# Computed single-residue variants of a nanobody against a Lewinellaceae response regulator

The target was a response regulator of the two-component system family (unclassified) from Lewinellaceae, possibly one domain of a longer protein.

Target sequence: MTPHRVLLIEDDPLEAALAKRTLRQIDKSIDVVFLRDGAHFLQFYQKNHPVKGISLAIMDLHMPRVDGFGVLQKLQDAGQRAPFPIVMFSSSEDQEEIDQAYSLGASAFVRKPTAPKAYRAAMEHIVNFWLTTNRR

Starting nanobody (VHH) sequence: QVQLVESGGGLVQAGGSLRLSCTASGRTSRVYTYAWFRQAPGKEREFLATVVWVNGNTYYMDSVKGRFTISRDKGKNTVYLQMDSLKPEDTAVYYCTALDGLGTPFAYWGQGTQVTVSS

Predicted starting complex, target first:
């Protein structure tokens, strides 16, 4: 059985460390691949196309250089749909931003909670919904 | 509030097919994603497939990919799960669920429909 590989796209190093730690606490077998912004995600995606072995991408919406919208837009313009779900994980509550993310091809939009207990719960729900455990 | 009603379950022989339906009513304008889960007796609820309502993108658990197809009919506010090449291990209660755009966890679940696959 192959462990789940999760892409984490987050430009803030403290938030990235928290997200990695939280994912590992939920399931130690998750292989977290960290990408520091949307540009690095696009570079990873194009270099490894067709991308295989990725179960899920968790992507921040607001990032420098190429943000989450820019990633989704670039994939759409290239006629490419990622073979894995892309979950936006953002502090935004702006309805126009939520609608835009979905229209550009996001699989889900999950608000980043401010309280630590709620943060872990949100990550658990993302993992439980989007990751499959290959247990026979 | 969103109400989800599954239908189409039943008894089928191995190798057969069933099509499940999930009809949504209520405040559905804020539902962005629908999914199917199943739960066999004594087991945890298992994700099967999802469809993003706006763009139609679909995602499948590997164990059902190629056998199950999720689809939607916007005009009927209905999500379908076409299940082909059914096996006895597919016997379970099948649940429809819906994801609110800002909601965590998933807020809406149907009551389920039983699928029984006999050998």
């Amino acid at each position: 059985m192959t462990p789940h590989r999760v892409l984490l796209i987050e430009d803030d190093p403290l938030e990235a460390a928290l997200a990695k730690r939280t994912l590992r606490q939920i399931d130690k077998s998750i292989d977290v691949v960290f990408l520091r912004d949307g540009a690095h995600f696009l570079q990873f995606y194009q270099k490894n196309h067709p991308v295989k072995g990725i179960s899920l991408a968790i992507m921040d919406l607001h990032m420098p250089r190429v943000d989450g919208f820019g990633v989704l837009q670039k994939l759409q313009d290239a006629g490419q749909r990622a073979p894995f779900p892309i979950v936006m994980f953002s502090s935004s509550e702006d309805q126009e931003e939520i609608d835009q993310a979905y229209s550009l091809g996001a699989s889900a939009f999950v608000r980043k909670p401010t309280a630590p207990k709620a943060y872990r719960a949100a990550m658990e729900h993302i993992v439980n919904f989007w990751l499959t455990t290959n247990r026979r | 509030q969103v109400q989800l009603v599954e239908s189409g379950g039943g008894l089928v022989q191995a190798g057969g097919s069933l099509r499940l339906s999930c009809t949504a009513s209520g405040r559905t304008s804020r539902v962005y994603t629908y999914a199917w889960f199943r739960q066999a007796p004594g087991k945890e609820r298992e994700f099967l497939a999802t469809v993003v309502w706006v763009n139609g993108n679909t995602y499948y658990m590997d164990s059902v990919k190629g056998r199950f197809t999720i689809s939607r009919d916007k005009g009927k506010n209905t999500v379908y799960l076409q299940m082909d090449s059914l096996k006895p291990e597919d016997t379970a209660v099948y649940y429809c669920t819906a994801l609110d755009g800002l909601g965590t966890p998933f807020a809406y679940w149907g009551q389920g429909t039983q699928v029984t696959v006999s050998s």

All structures were computed, and each reported change in binding reflects how a structure prediction model scored the variant's interface; nothing was measured, and real binding remains unknown. Residues are numbered sequentially along each chain, not by an antibody scheme.

## 1. Ala35→Pro

The first design changed Ala35, in CDR1 of the binder, to proline. In the parent sequence, this small side chain packed against Phe129 of the target.

The mutation was predicted likely to disfavor complex formation, and the parent sequence was kept. The model could not place the variant reliably, so no new contacts can be described. Proline restricts the backbone and removes its NH group, which may have disturbed the loop that holds this contact.

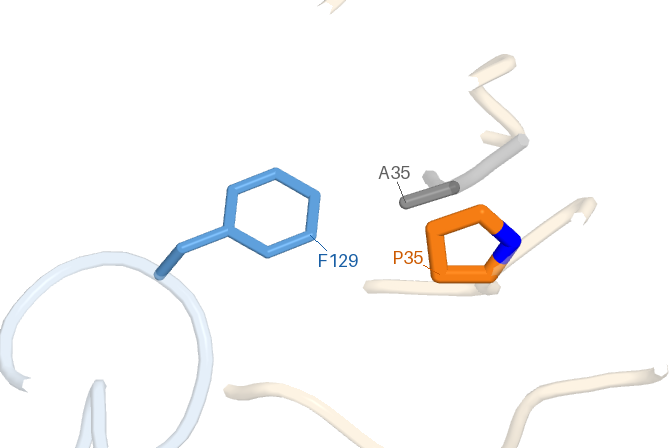
Close-up of Ala35→Pro with target residue Phe129; the old side chain is gray, the new one orange and the target blue. Only one of the repeated predictions is pictured each time, with dashes for its possible hydrogen bonds; the text goes by what most predictions agree on, which may be fewer bonds.

## 2. Gly103→Thr

Gly103 lies in CDR3 of the binder. It had no steady contact with the target in the parent sequence, and this design replaced it with threonine, adding a small, partly polar side chain.

Variant versus parent sequence: the two were predicted to bind about equally well, and the parent sequence was retained. Thr103 made no steady contact with the target either. That probably accounts for the result, since the added side chain had nothing on the target to gain or lose.

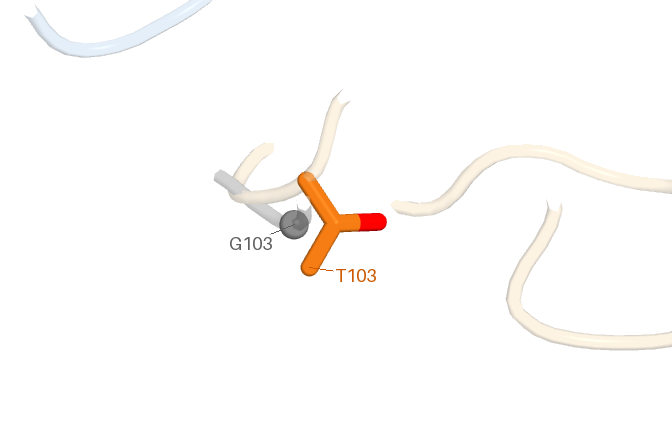
Close-up of Gly103→Thr, with no target residue near enough to be drawn.

## 3. Gly101→Tyr

The next design placed tyrosine at Gly101, also in CDR3. The glycine had only slight contact with Ile98, Tyr102 and Phe109 of the target.

Predicted binding to the target was impaired under this mutation, and the parent sequence stayed in place. The variant had no dependable pose, so it is not known where the new ring would sit. A likely reason is size: glycine has no side chain, and a bulky aromatic group may not have fitted so close to three large target residues.

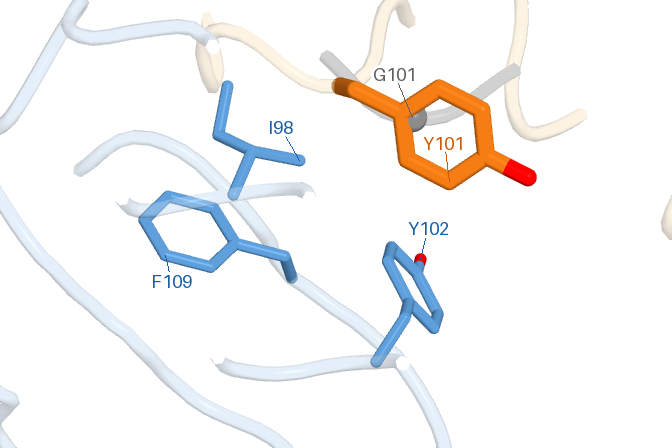
Close-up of Gly101→Tyr with target residues Ile98, Tyr102 and Phe109.

## 4. Val54→Tyr

Val54, in CDR2, was changed to tyrosine. In the parent sequence the valine made only marginal contact with Ser103 of the target.

The mutation was predicted to weaken binding, and it was not carried forward. The model again gave no trustworthy placement for the variant. Tyrosine is much larger than valine and carries a hydroxyl group, so crowding is a plausible cause, although the faint original contact does not establish it.

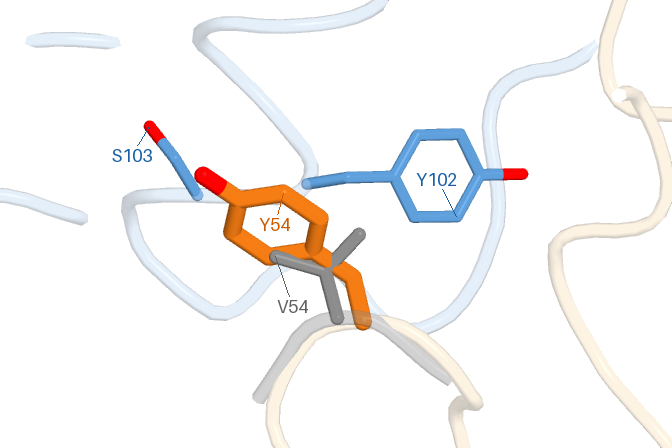
Close-up of Val54→Tyr with target residues Tyr102 and Ser103.

## 5. Leu99→Asp

This design replaced Leu99 in CDR3 with aspartate, exchanging an apolar side chain for a negatively charged one. The leucine had grazed Ala108 of the target.

The bottom line on Leu99→Asp was poorer predicted binding, and the parent sequence remained the reference. No confident arrangement emerged for the variant. The probable difficulty was charge: aspartate gains little beside an apolar residue such as Ala108 and pays a cost for losing water.

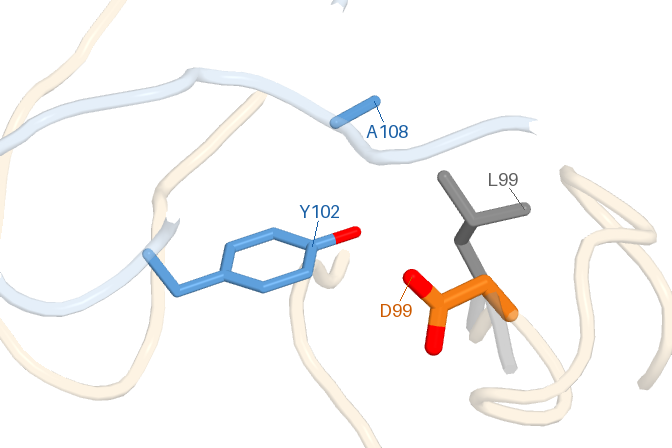
Close-up of Leu99→Asp, laid onto the earlier design's pose, with target residues Tyr102 and Ala108.

## 6. Leu102→Glu

Leu102, another CDR3 residue, was mutated to glutamate. It had light contact with Ile98, Phe109 and Arg111 of the target, a neighborhood that is mostly apolar but includes one positive charge.

With the parent sequence as the point of comparison, the predicted binding outcome was a loss, and the mutation was dropped. The variant's pose was too uncertain to show whether Glu102 approached Arg111. Opposite charges could have attracted each other there, but any such benefit apparently did not make up for losing an apolar side chain beside Ile98 and Phe109.

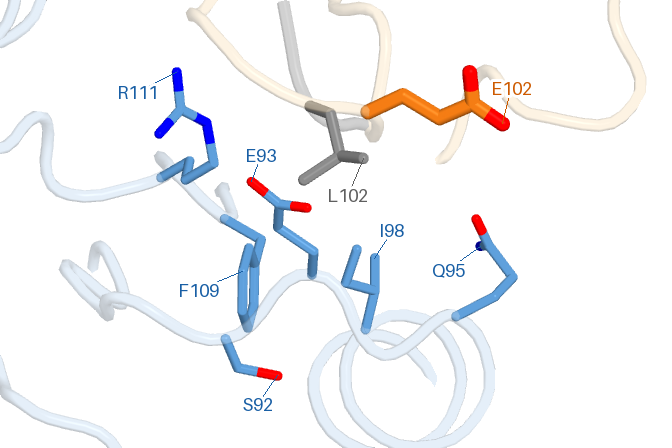
Close-up of Leu102→Glu with target residues including Ile98, Phe109 and Arg111.

## 7. Thr50→Ser

Thr50, in CDR2, packed against Phe129 and Trp130, two aromatic residues of the target. The mutation to serine kept the hydroxyl group and removed one methyl group.

This change was predicted likely to disfavor complex formation, so the parent sequence was kept. The model offered no settled pose for the variant. The missing methyl group is the simplest explanation, because it would have left less apolar surface against the two aromatic rings.

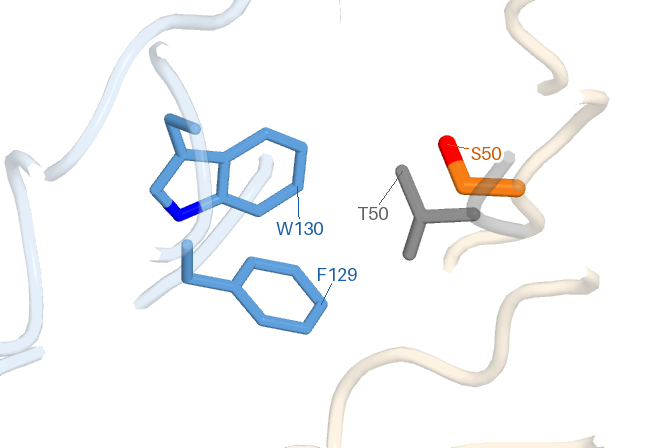
Close-up of Thr50→Ser with target residues Phe129 and Trp130.

## 8. Val52→Arg

Here arginine replaced Val52 in CDR2. The valine had packed against Ser107 of the target.

Compared with the parent sequence, the variant was predicted to bind more weakly, and it was set aside. Its position against the target could not be resolved with confidence. Arginine is far longer than valine and positively charged, and Ser107 offers no opposite charge in return, so both bulk and charge may have counted against it.

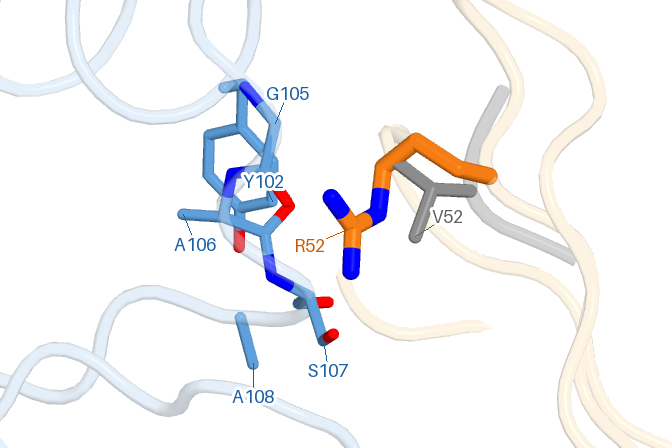
Close-up of Val52→Arg, laid onto the earlier design's pose, with target residues including Tyr102 and Ser107.

## 9. Tyr32→Glu

Tyr32 in CDR1 was one of the more heavily engaged residues of the parent sequence. It hydrogen-bonded to Gln95 and Asp99 of the target and packed against Ile98 and Tyr102. This design changed it to glutamate.

Predicted binding to the target was impaired, and the parent sequence was retained. No reliable contacts could be assigned to Glu32. The mutation removed an aromatic ring that had packed on the target, and it put a negative charge near the negatively charged Asp99. Both changes would be expected to hurt.

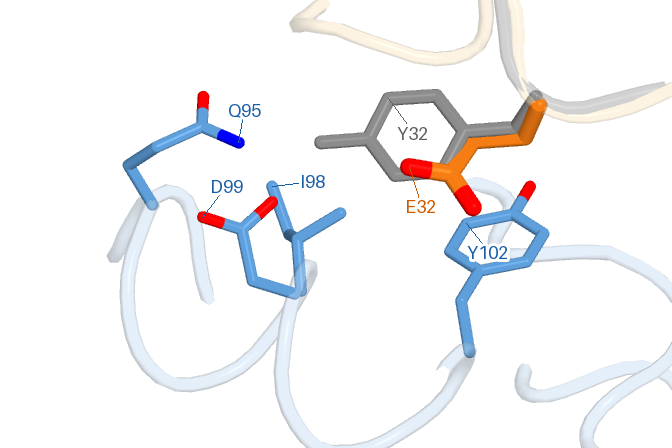
Close-up of Tyr32→Glu, laid onto the earlier design's pose, with target residues Gln95, Ile98, Asp99 and Tyr102.

## 10. Val31→Trp

Val31, next to Tyr32 in CDR1, had no steady contact with the target. The mutation introduced tryptophan, the largest of the aromatic side chains.

The mutation was predicted to improve binding, and the variant became the new parent sequence. Trp31 packed against Gln95, Ile98, Asp99 and Tyr102 of the target, hydrogen-bonded to Asp99, and made a further hydrogen bond to Tyr102 through its own backbone.

The pose also shifted. Arg30 exchanged its contacts with Gln95 for a salt bridge to Asp99, Thr33 now packed on Phe129, and Asn57 gained a hydrogen bond to the backbone of Gly105, while Tyr32 no longer packed on Ile98. The gain probably came from the broad aromatic surface now covering the target, though the shift in pose may have contributed.

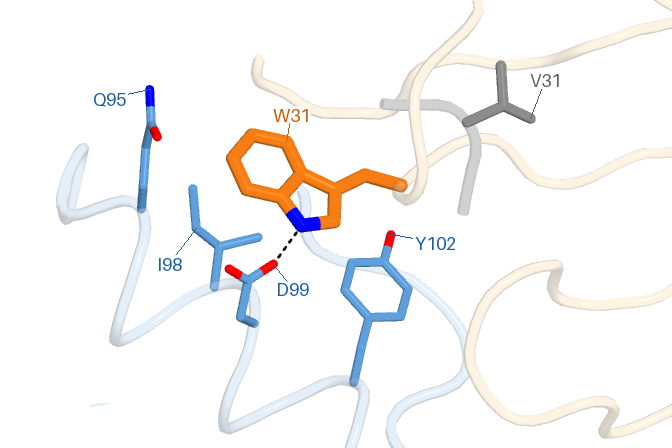
Close-up of Val31→Trp with target residues Gln95, Ile98, Asp99 and Tyr102.

## 11. Ser29→Phe

With Trp31 now in the parent sequence, the next design changed Ser29, also in CDR1, to phenylalanine. The serine had no steady contact with the target.

The bottom line was much poorer predicted binding, and the mutation was not adopted. The variant lacked a confident pose. The contacts do not explain so large a loss, as the original side chain was not engaged with the target.

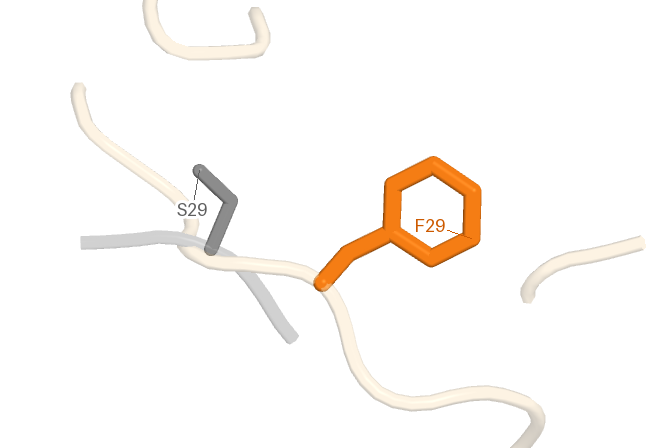
Close-up of Ser29→Phe, with no target residue near enough to be drawn.

## 12. Thr33→Gln

Thr33 in CDR1 packed against Phe129 and Trp130 of the target. The mutation to glutamine gave a longer side chain ending in a polar amide.

Measured against the parent sequence, the predicted binding outcome was a large loss, and the design was discarded. Where Gln33 would settle remained unclear. Its greater length and polarity probably suited the aromatic pair less well than the compact threonine did.

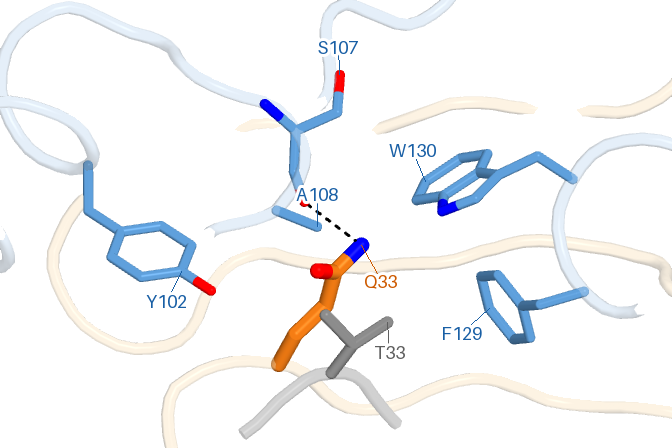
Close-up of Thr33→Gln with target residues including Phe129 and Trp130.

## 13. Tyr34→Phe

Tyr34, in the same loop, had no steady contact with the target. Its mutation to phenylalanine removed only the hydroxyl group and kept the ring.

The mutation was predicted likely to favor complex formation, by a large margin, and the variant became the parent sequence. Phe34 itself came only into glancing contact with Phe129.

More changed elsewhere as the pose shifted. Thr33 hydrogen-bonded to the backbone of Ser107, Phe47 packed on Trp130 instead of Thr133, and Tyr59 packed on Pro83 but no longer on Ser107. Asn57 lost its hydrogen bond to the backbone of Gly105. A less polar side chain near Phe129 may have helped, but that slight contact does not account for the size of the gain.

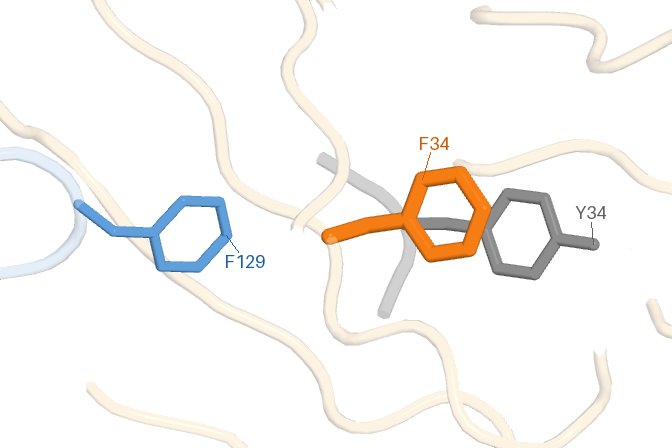
Close-up of Tyr34→Phe with target residue Phe129.

## 14. Leu99→Gly

Leu99 was tested again, this time as glycine. In the current parent sequence, the leucine packed against Phe129 of the target.

Variant versus parent sequence: the variant was predicted to bind far more weakly, and the parent sequence was kept. No credible pose was obtained. Glycine has no side chain to pack on Phe129, so the loss of apolar contact is the likely cause. The earlier aspartate variant had also given up this apolar side chain.

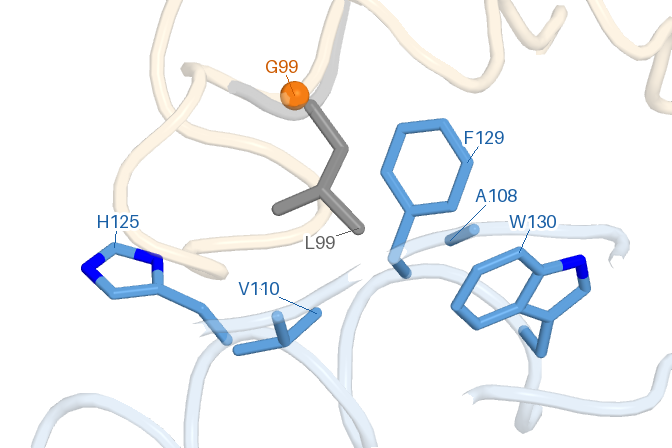
Close-up of Leu99→Gly, laid onto the earlier design's pose, with target residues including Ala108 and Phe129.

## 15. Thr50→Leu

Thr50 was revisited with leucine, a larger and wholly apolar side chain. The threonine packed on Trp130 of the target in the parent sequence.

Predicted binding to the target was severely impaired, and the mutation was rejected. Leu50 still packed on Trp130, and Tyr59 gained a hydrogen bond to the backbone of Pro83. However, Phe47 lost its packing on Trp130, Asn55 its hydrogen bond to the backbone of Ala106, and Asn57 its hydrogen bond to Arg81. The extra bulk probably disturbed these neighboring contacts. As serine had also fared worse, the position appeared sensitive to size in both directions.

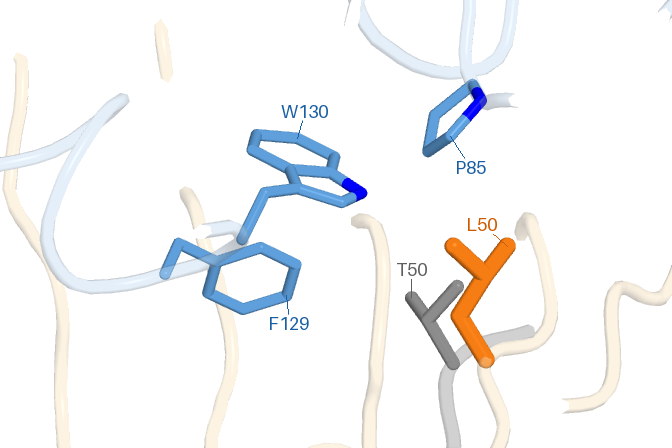
Close-up of Thr50→Leu with target residues Pro85, Phe129 and Trp130.

## 16. Val54→Ile

Val54, which now packed on Tyr102 of the target, was changed to isoleucine, adding a single methylene group.

The mutation was predicted to have essentially no effect on binding, and the parent sequence stood. Ile54 packed on Tyr102 just as the valine had. The two side chains are similar in shape and polarity, which fits the result.

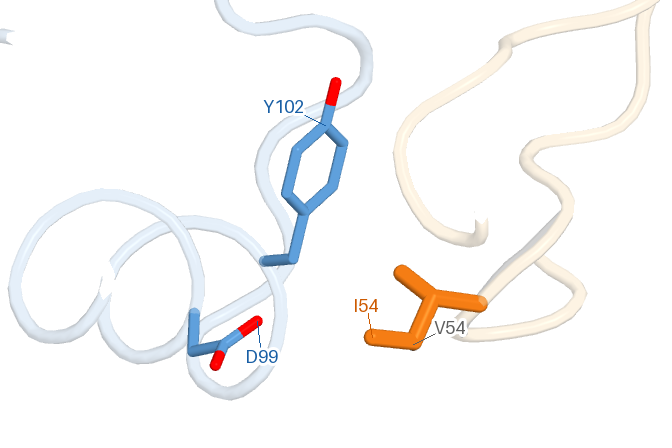
Close-up of Val54→Ile with target residues Asp99 and Tyr102.

## Final design

The best design overall was the starting nanobody with Val31→Trp and Tyr34→Phe, and it was predicted to bind far better than the start.

Final nanobody sequence: QVQLVESGGGLVQAGGSLRLSCTASGRTSRWYTFAWFRQAPGKEREFLATVVWVNGNTYYMDSVKGRFTISRDKGKNTVYLQMDSLKPEDTAVYYCTALDGLGTPFAYWGQGTQVTVSS

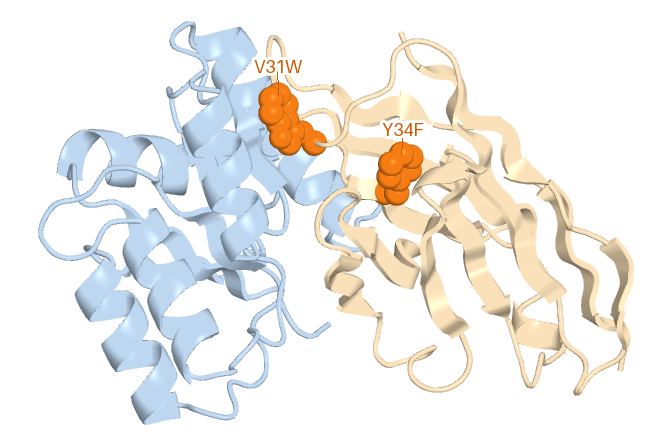
The whole final complex, with the target pale blue, the binder pale orange and the side chains that differ from the start shown as orange spheres.

## What this target wants from a binder

The predictions favor a binder that covers two largely aromatic or apolar patches and keeps a few polar contacts around them.

The first patch is the helical stretch of Gln95, Ile98, Asp99 and Tyr102. Position 31 favored a large aromatic side chain: tryptophan covered all four residues. Arg30 complemented it with a salt bridge to Asp99. Added negative charge is best avoided here, as Tyr32→Glu suggested. Position 54, against Tyr102, accepted valine or isoleucine but not tyrosine.

The second patch centers on Phe129 and Trp130. Position 50 favored threonine over both serine and leucine, and position 33 favored threonine over glutamine. Position 99 called for an apolar side chain, since aspartate and glycine both fared worse. Ala35 and Phe47 also packed here, and proline was unfavorable at position 35. Phenylalanine at position 34 was strongly favored over tyrosine, for reasons the contacts only partly show.

Between and around these patches, Val52 packed on Tyr102 and Ser107, where arginine was disfavored. In CDR3, leucine was preferred to glutamate at position 102, and a bulky residue at position 101 was unfavorable, while position 103 tolerated a small side chain. At the edge, Asn55, Asn57 and Tyr59 supplied side-chain hydrogen bonds that are probably worth preserving, although none of the three was itself mutated.

Lack of contact did not make a position safe to change: Ser29→Phe was predicted to be very harmful even though Ser29 touched nothing steadily.